# Side-chain replacements in a nanobody against a thioredoxin family protein

The starting design was a nanobody (VHH) that sat against the C-terminal helix and a neighboring strand and loops of a thioredoxin family protein from Eubacteriales.

Target: MQSITNQEEVKEQIKAHDLVVVYFTGSACGACEVIKEKVENILAKYPKIKAIEVNGEKYPEVATSFEVYALPLMILFVQERESLRVGRNLDLREFEAKLVRYIKMM

Starting nanobody: EVQLVESGGGLVQPGRSLTLSCAASGFTSTTEIDGWYRQAPGKQRELVAAIDGEVTMYADSVKGRFTISRDNAKNSIYLQMNSLRPEDTALYYCARRDLESPGRKMVWGQGTQVTVSS

Modelled complex:
């Protein structure tokens, strides 16, 4: 996942790609690396999806600009519009099923 | 028997608008992905717009000009086409994919012609 540190770059990626996953993580989050690895394994199957990562502890202004107040949190954007937001209790099967639906729209 | 029936095509001048309609009947599922596709002479059929619930997706060439919508109460799918250009000239098809059906088949309408010309 590409790491991004400011709000303008996040918005540029959301604008530049049809499907964008933004993963908000934190350094003190023990589960975040395990969840990140599982998310990266899923996303490797779908090269049309742009994946980016933001450290929401280090750059809290970026996280709060997307109304992210707890970590980890993942947001899926479809042509600049937020379509799905999932927190720590993420069901990865349900997440992947949503990705497949959006890819099949294309 | 499932069926999609398009209407609203015609001949219009550049810069004008059209609304295409697609009436769906015979479907029992509520989890469909609906779309509008078009095929110009000598070209392959291409996606124009798709809708899955409230999530919409558009081809780059129509973003900001076309709007897809769905009315579940009327079992109808719409394409609002604004600021029409000659390159929008094509046969427009409504299509539905039911992801819960065996084979996940696309159902196609017969098409409605849109011609944009001076």
């Amino acid at each position: 996942m590409q790491s991004i540190t400011n709000q303008e770059e996040v918005k540029e990626q959301i604008k530049a790609h049809d499907l964008v996953v933004v993963y908000f993580t934190g350094s003190a989050c023990g589960a975040c690396e395990v969840i990140k690895e599982k998310v990266e394994n899923i996303l490797a199957k779908y090269p049309k999806i742009k994946a980016i990562e933001v450290n929401g502890e280090k750059y809290p202004e970026v996280a709060t600009s997307f109304e992210v107040y707890a970590l980890p949190l993942m947001i899926l954007f479809v042509q600049e519009r937020e379509s799905l937001r999932v927190g720590r209790n993420l069901d990865l099967r349900e997440f992947e099923a949503k990705l497949v639906r959006y890819i099949k729209m294309m | 028997e499932v069926q999609l029936v398009e209407s609203g095509g015609g001949l219009v001048q550049p810069g004008r608008s059209l609304t295409l309609s697609c009436a769906a009947s015979g479907f029992t599922s509520t989890t469909e992905i609906d779309g509008w596709y078009r095929q110009a002479p000598g070209k392959q059929r291409e996606l124009v717009a798709a809708i899955d619930g409230e999530v919409t997706m558009y081809a780059d060439s129509v973003k900001g000009r076309f709007t897809i919508s769905r009315d579940n109460a009327k079992n109808s799918i719409y394409l609002q086409m604004n600021s029409l250009r000659p390159e929008d000239t094509a046969l427009y098809y409504c299509a539905r994919r039911d992801l819960e059906s065996p084979g996940r088949k696309m159902v196609w309408g017969q098409g409605t012609q849109v011609t944009v010309s001076s």

Numbering runs sequentially along each chain and follows no antibody scheme. The nanobody's Ile33 in CDR1 and Ala50, Asp52, Val55 and Met57 in CDR2 gathered around target Met105, while framework Leu47 lay against target Met106. Salt bridges joined binder Asp52 to target Arg101 and binder Lys63 to target Asp18. Binder Thr56 and the backbone of binder Tyr58 hydrogen-bonded to target Arg81 and Gln79, respectively.

Each mutant was built on and compared with the best design up to that point, called the template. All structures and outcomes here were computed from models of the interface, and none was measured.

## 1. Asp52Gln

Asp52 in CDR2 rested on target Arg101 and Met105 and formed a salt bridge with the arginine. With glutamine there, the mutant scored below the template. The model could not place it with confidence, so its contacts were unknown. A neutral amide cannot make a salt bridge, and the missing charge was a plausible cause.

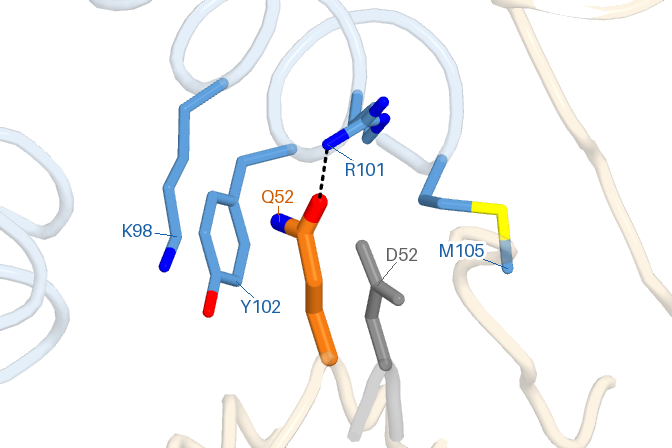
Asp52Gln, with the old side chain in gray, the new one in orange and target Lys98, Arg101, Tyr102 and Met105 in blue. Each close-up shows one of several predicted models, with close polar atoms joined by dashes; the description keeps to bonds found in a majority of the models.

## 2. Ile51Phe

The adjacent binder residue, Ile51, only grazed target Met105. Predicted affinity was lower with phenylalanine, and no reliable binding pose emerged. Since isoleucine offered the target so little, the larger ring may have acted indirectly by disturbing the packing that supports CDR2.

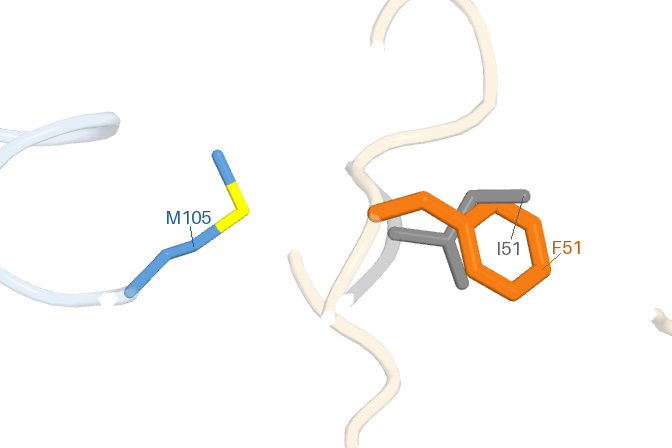
Ile51Phe, shown with target Met105.

## 3. Glu32Tyr

Glu32 in CDR1 made marginal contact with target Arg101. The tyrosine mutant scored above the template and took its place.

Tyr32 had no consistent contact with the target. Elsewhere, binder Ile33 gained packing against target Lys104, and two backbone hydrogen bonds disappeared, from binder Thr31 to target Arg101 and from binder Thr56 to target Arg81. The loop may have settled differently, but these contacts did not clearly explain the gain.

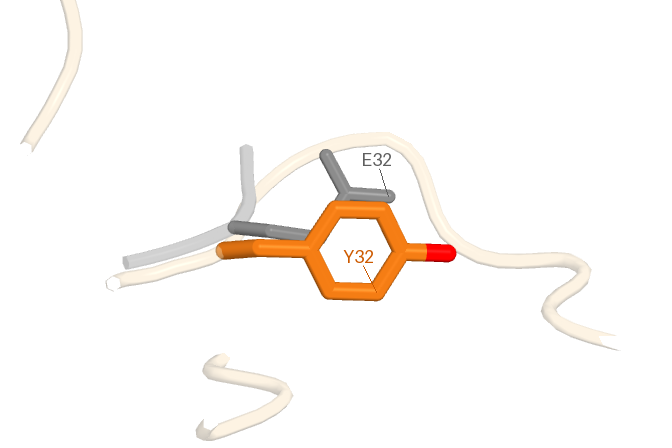
Glu32Tyr, with no target residue near enough to be drawn.

## 4. Arg97Tyr

Arg97 in CDR3 held its positive charge near that of target Lys104. Replacing it with tyrosine was predicted to destabilize the complex.

The ring lay against target Arg101, and the nanobody shifted. Binder Tyr37 gained a hydrogen bond to the backbone of target Met105, and binder Asp52 gained one to target Tyr102. However, binder Ile33, Leu47 and Ala50 came away from target Lys104, Met106 and Met105, respectively. That lost packing probably outweighed any relief from repulsion.

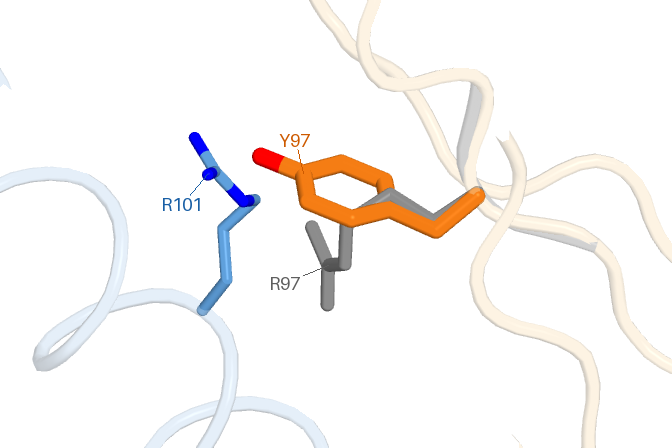
Arg97Tyr beside target Arg101, with the old binder laid onto the new pose.

## 5. Met57Ile

Met57 in CDR2 lay across target Gln79, Met105 and Met106. Isoleucine left predicted affinity essentially unchanged, so the template kept methionine. The branched side chain reached the same residues, suggesting that one medium-sized hydrophobic group could stand in for another here.

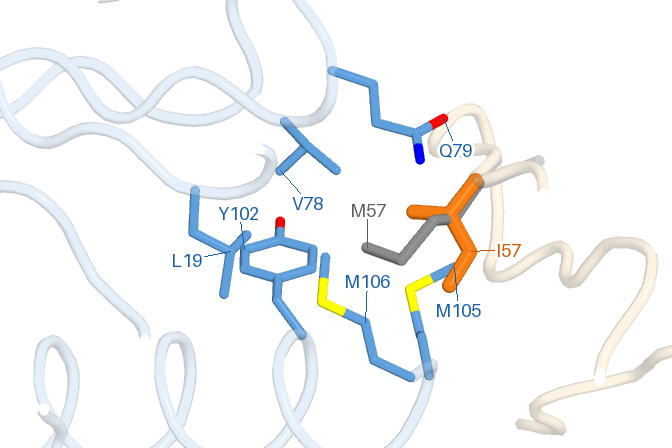
Met57Ile among target residues including Gln79, Met105 and Met106.

## 6. Val55Asp

Val55 in CDR2 nestled against target Val78, Tyr102 and Met105. By the model, the aspartate mutant was far less likely to bind, and it had no dependable pose. Those target residues form a largely nonpolar patch, where a carboxylate would probably shed water at a high cost and receive little in return.

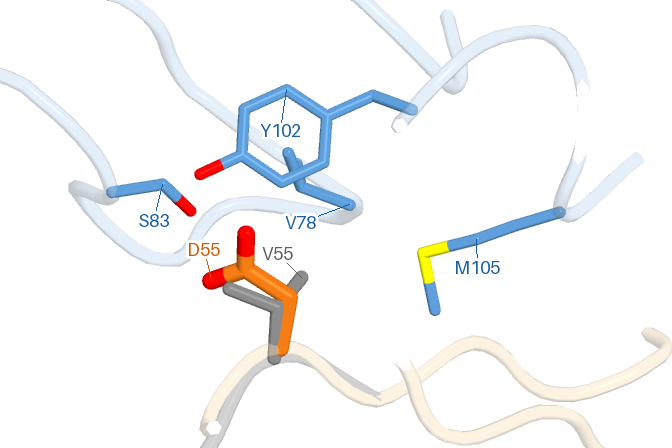
Val55Asp laid onto the earlier design's pose, with target Val78, Ser83, Tyr102 and Met105.

## 7. Thr31Tyr

In the template, Thr31 of CDR1 just brushed target Arg101. Tyrosine at this position lowered predicted affinity. The ring did settle against that arginine, often a favorable pairing, and nothing else was lost, so the contacts left the decline unexplained.

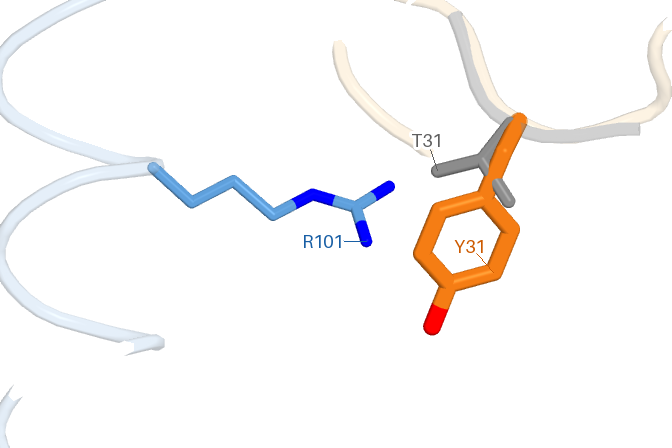
Thr31Tyr next to target Arg101.

## 8. Arg104Asp

The binder's Arg104, in CDR3, sat close to the target's Lys104, which happens to share its number. Aspartate was predicted to stabilize the complex, and it joined Glu32Tyr in the template.

The new carboxylate formed a salt bridge with the lysine. Turning repulsion into attraction, with the other contacts intact, was the likely source of the benefit.

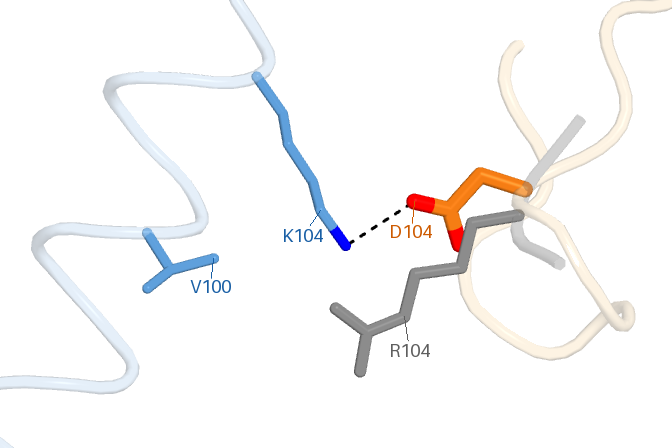
Binder Arg104Asp with target Val100 and Lys104.

## 9. Ala50Val

Ala50 in CDR2 set its methyl group against target Met105. The valine mutant scored below the template. Valine still touched that methionine and binder Met57 reached target Val78, but binder Leu47 lost hold of target Met106. The space seemed too tight to accept extra bulk without displacing neighboring contacts.

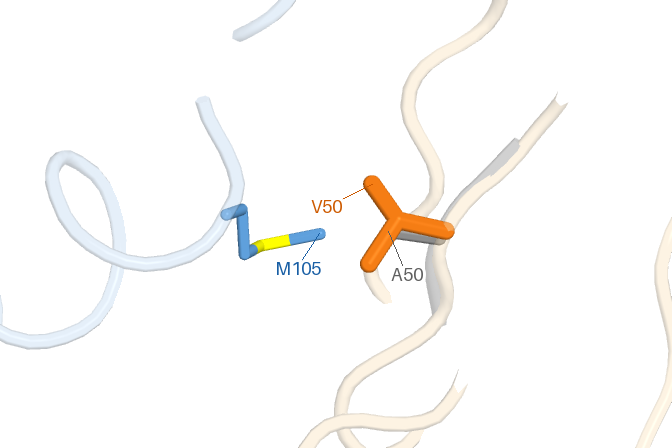
Ala50Val against target Met105.

## 10. Asp52Lys

Binder Asp52, which paired with target Arg101 and touched target Met105, had its charge reversed. Predicted affinity fell. The nanobody adopted a different pose, with Lys52 against target Pro60 and salt-bridged to target Glu61. Lysine presumably could not sit comfortably beside the target arginine. Together with the glutamine result, this pointed to a need for negative charge here.

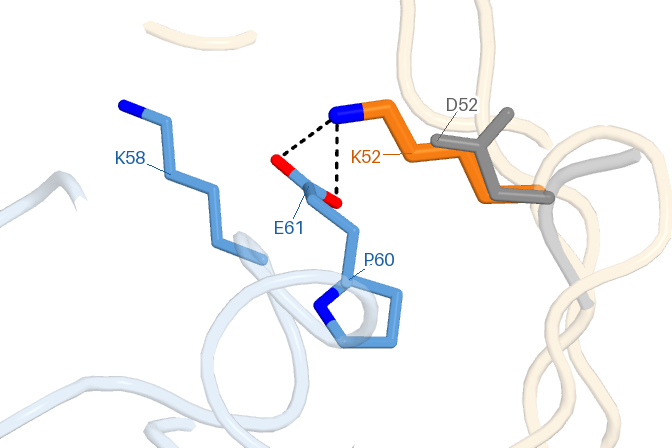
Asp52Lys with target Lys58, Pro60 and Glu61, the old binder laid onto the new pose.

## 11. Leu99Asp

Leu99 in CDR3 leaned on target Arg101. The aspartate mutant scored about level with the template and was not carried forward.

Asp99 kept that contact and formed salt bridges with target Arg101 and Lys104, while binder Ile33 also reached the arginine. The cost of desolvating the charges and giving up leucine's nonpolar surface may have canceled the added attraction.

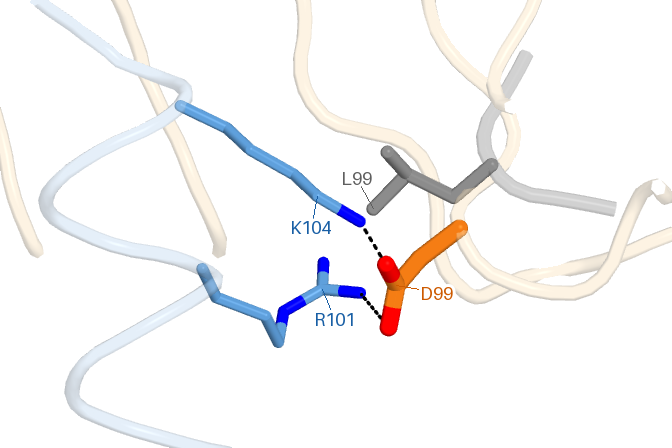
Leu99Asp with target Arg101 and Lys104.

## 12. Met57Tyr

Binder Met57, still in contact with target Gln79, Met105 and Met106, was replaced by tyrosine. Predicted affinity was higher, and the template became Glu32Tyr+Met57Tyr+Arg104Asp.

Tyr57 retained methionine's partners and extended to target Asp18. A broad, rigid ring with a polar tip probably suited this spot, where the target's methionines border polar loop residues.

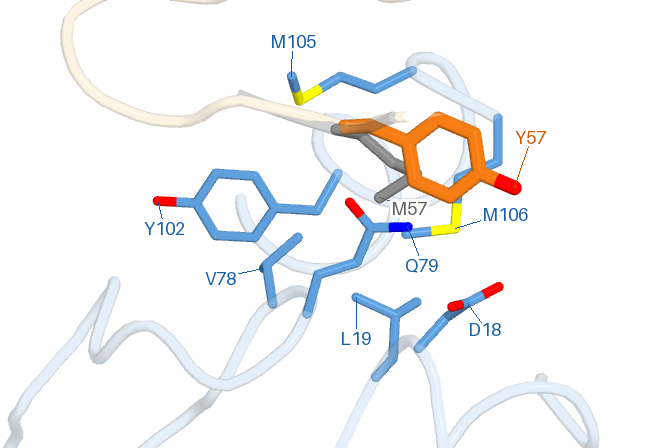
Met57Tyr among target residues including Asp18, Gln79, Met105 and Met106.

## 13. Leu99Trp

Binder Leu99, whose only partner was target Arg101, was changed to tryptophan. The model rated this mutant less likely to bind.

The indole covered target Val100, Arg101 and Lys104. Hydrogen bonds appeared from the backbone of binder Thr31 to target Arg101 and from binder Arg97 to the backbone of target Lys104. In exchange, binder Ile33 left that lysine and binder Lys63 lost its salt bridge to target Asp18. Accommodating the large ring apparently cost more than it returned.

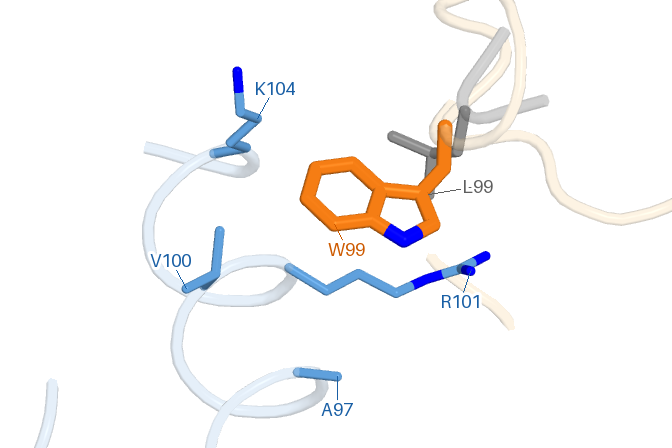
Leu99Trp alongside target Ala97, Val100, Arg101 and Lys104.

## 14. Val55Tyr

Binder Val55 occupied the patch formed by target Val78, Tyr102 and Met105. The tyrosine mutant scored far below the template.

Tyr55 touched target Tyr102 and Met105 and hydrogen-bonded to target Lys98, but it missed target Val78. The bridge from binder Lys63 to target Asp18 broke, and binder Asp104 no longer packed against target Lys104. Given the aspartate result, this site appeared to need a side chain that was both compact and nonpolar.

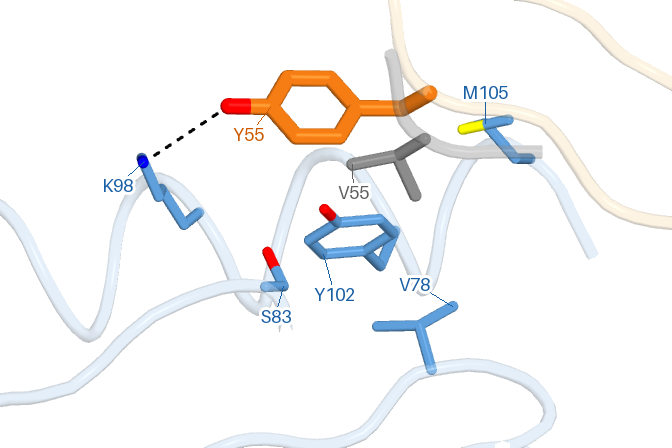
Val55Tyr with target Val78, Ser83, Lys98, Tyr102 and Met105.

## 15. Ala50Leu

Binder Ala50, in contact with target Met105, was enlarged to leucine. The replacement was predicted to destabilize the complex.

Leucine kept that contact, but binder Asp52 lost its packing on target Arg101 and Met105 and engaged target Lys98 and Tyr102. Binder Tyr37 gained a hydrogen bond to the backbone of target Met105, while binder Ile33 left target Lys104. As with valine, added volume seemed to push the surrounding interface out of place.

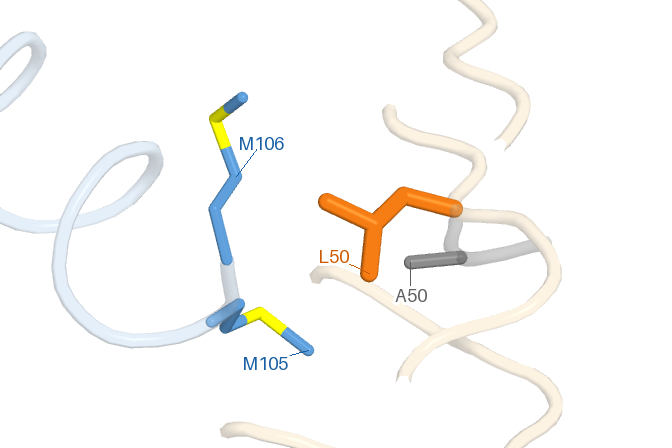
Ala50Leu near target Met105 and Met106.

## 16. Ile51Val

Binder Ile51, at the fringe of target Met105, was shortened to valine. Predicted affinity hardly moved, and isoleucine stayed. Valine made the same glancing contact. This position apparently tolerated a similar branched side chain more readily than a bulky ring.

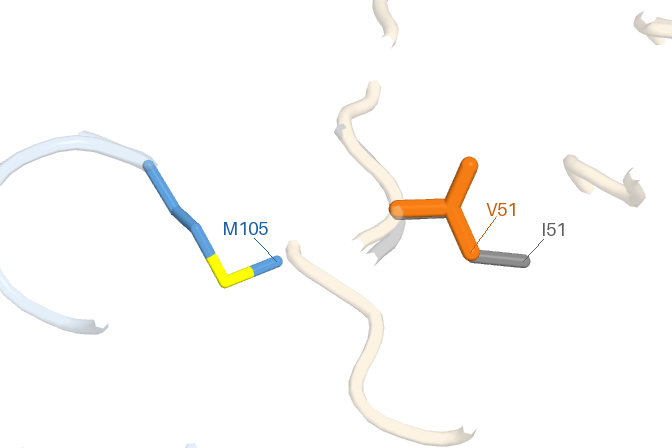
Ile51Val, shown with target Met105.

## 17. Thr56Gln

Thr56 in CDR2 hydrogen-bonded to target Arg81. By the model, the glutamine mutant was about as likely to bind, and the template stood. Glutamine preserved the hydrogen bond, although binder Asp104 lost its packing against target Lys104. Either polar side chain seemed an adequate partner for the arginine.

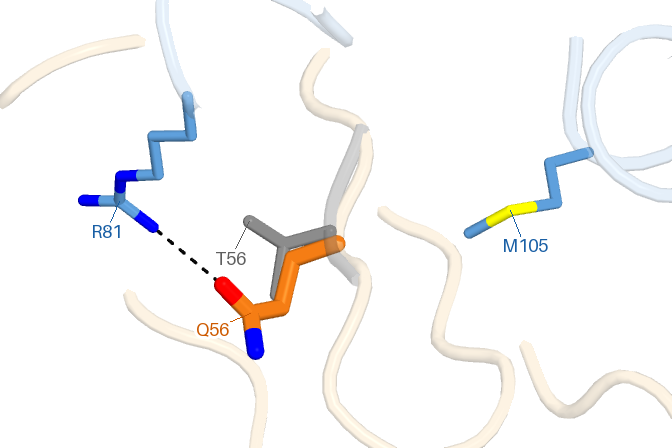
Thr56Gln with target Arg81 and Met105.

## 18. Tyr57Arg

Binder Tyr57 spanned target Asp18, Gln79, Met105 and Met106. With arginine in its place, predicted affinity was much lower.

Arg57 formed a salt bridge with target Asp18 and kept the other partners. However, binder Lys63 lost its own bridge to that aspartate, and binder Asp52 lost packing against target Arg101. The new arginine may simply have taken over an existing ion pair while covering the methionines less well than a ring.

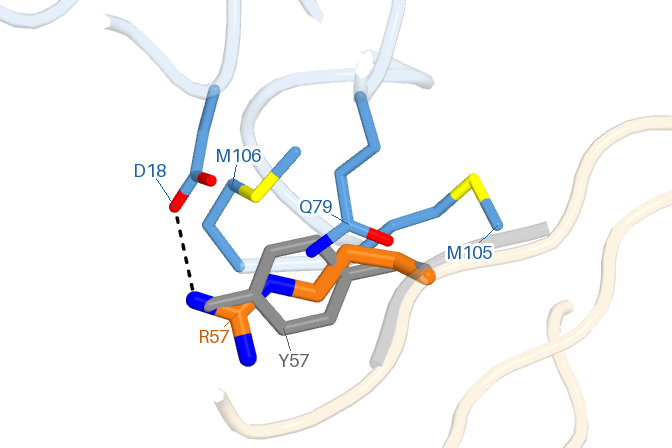
Tyr57Arg among target Asp18, Gln79, Met105 and Met106.

## 19. Thr31Asp

Binder Thr31, in faint contact with target Arg101, was replaced by aspartate. The mutant scored on a par with the template, which was retained. Asp31 made a salt bridge to that arginine, but binder Ile33 and Asp104 both lost packing against target Lys104. The gain and losses plausibly offset each other.

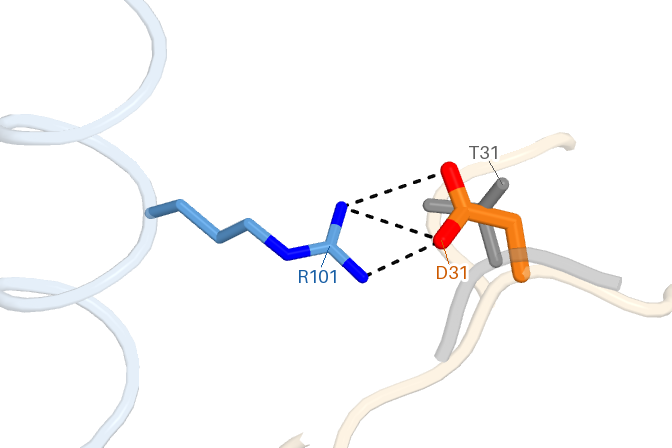
Thr31Asp next to target Arg101.

## The final design and what the target wants

The best design in the series was Glu32Tyr+Met57Tyr+Arg104Asp. Its predicted affinity was far higher than that of the starting nanobody, and its interface was modelled with confidence.

Final nanobody: EVQLVESGGGLVQPGRSLTLSCAASGFTSTTYIDGWYRQAPGKQRELVAAIDGEVTYYADSVKGRFTISRDNAKNSIYLQMNSLRPEDTALYYCARRDLESPGDKMVWGQGTQVTVSS

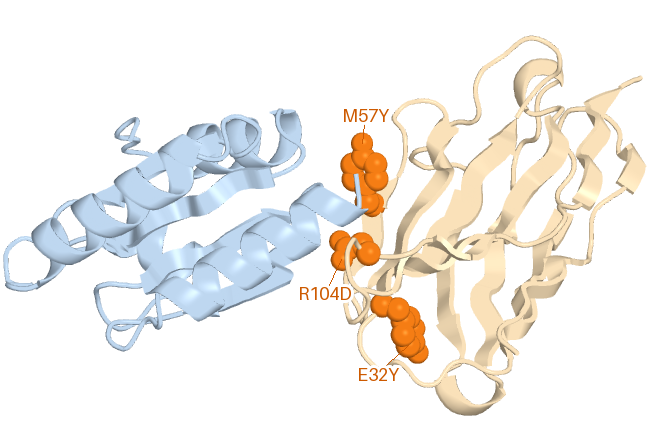
The whole final complex, with the target in pale blue, the binder in pale orange and the side chains that differ from the start as orange spheres.

The predictions favored a close fit of CDR2 around target Met105. That meant a small alanine at binder position 50 and a compact, nonpolar valine at 55, facing target Val78 and Tyr102. Binder position 57 had room for more, and tyrosine scored above methionine there. Binder Ile33 and Leu47 completed the packing around the target's two terminal methionines, though neither was varied.

Along the positively charged face of the target helix, the predictions favored aspartate at binder positions 52 and 104, opposite target Arg101 and Lys104. Further acids at binder positions 31 and 99 added salt bridges without a net gain. Tyrosine was preferred to glutamate at binder position 32, apparently for indirect reasons, while either threonine or glutamine served at 56.

The replacements to avoid, by the model, were above all an acid or a large ring at binder position 55 and arginine at 57. Extra bulk at binder positions 31, 50, 51 and 99, loss of the acid at 52 and tyrosine at 97 were also disfavored. Several of these made new contacts while disrupting existing ones, so the predictions favored side chains that fitted their own site and left the neighboring packing and the bridge from binder Lys63 to target Asp18 in place.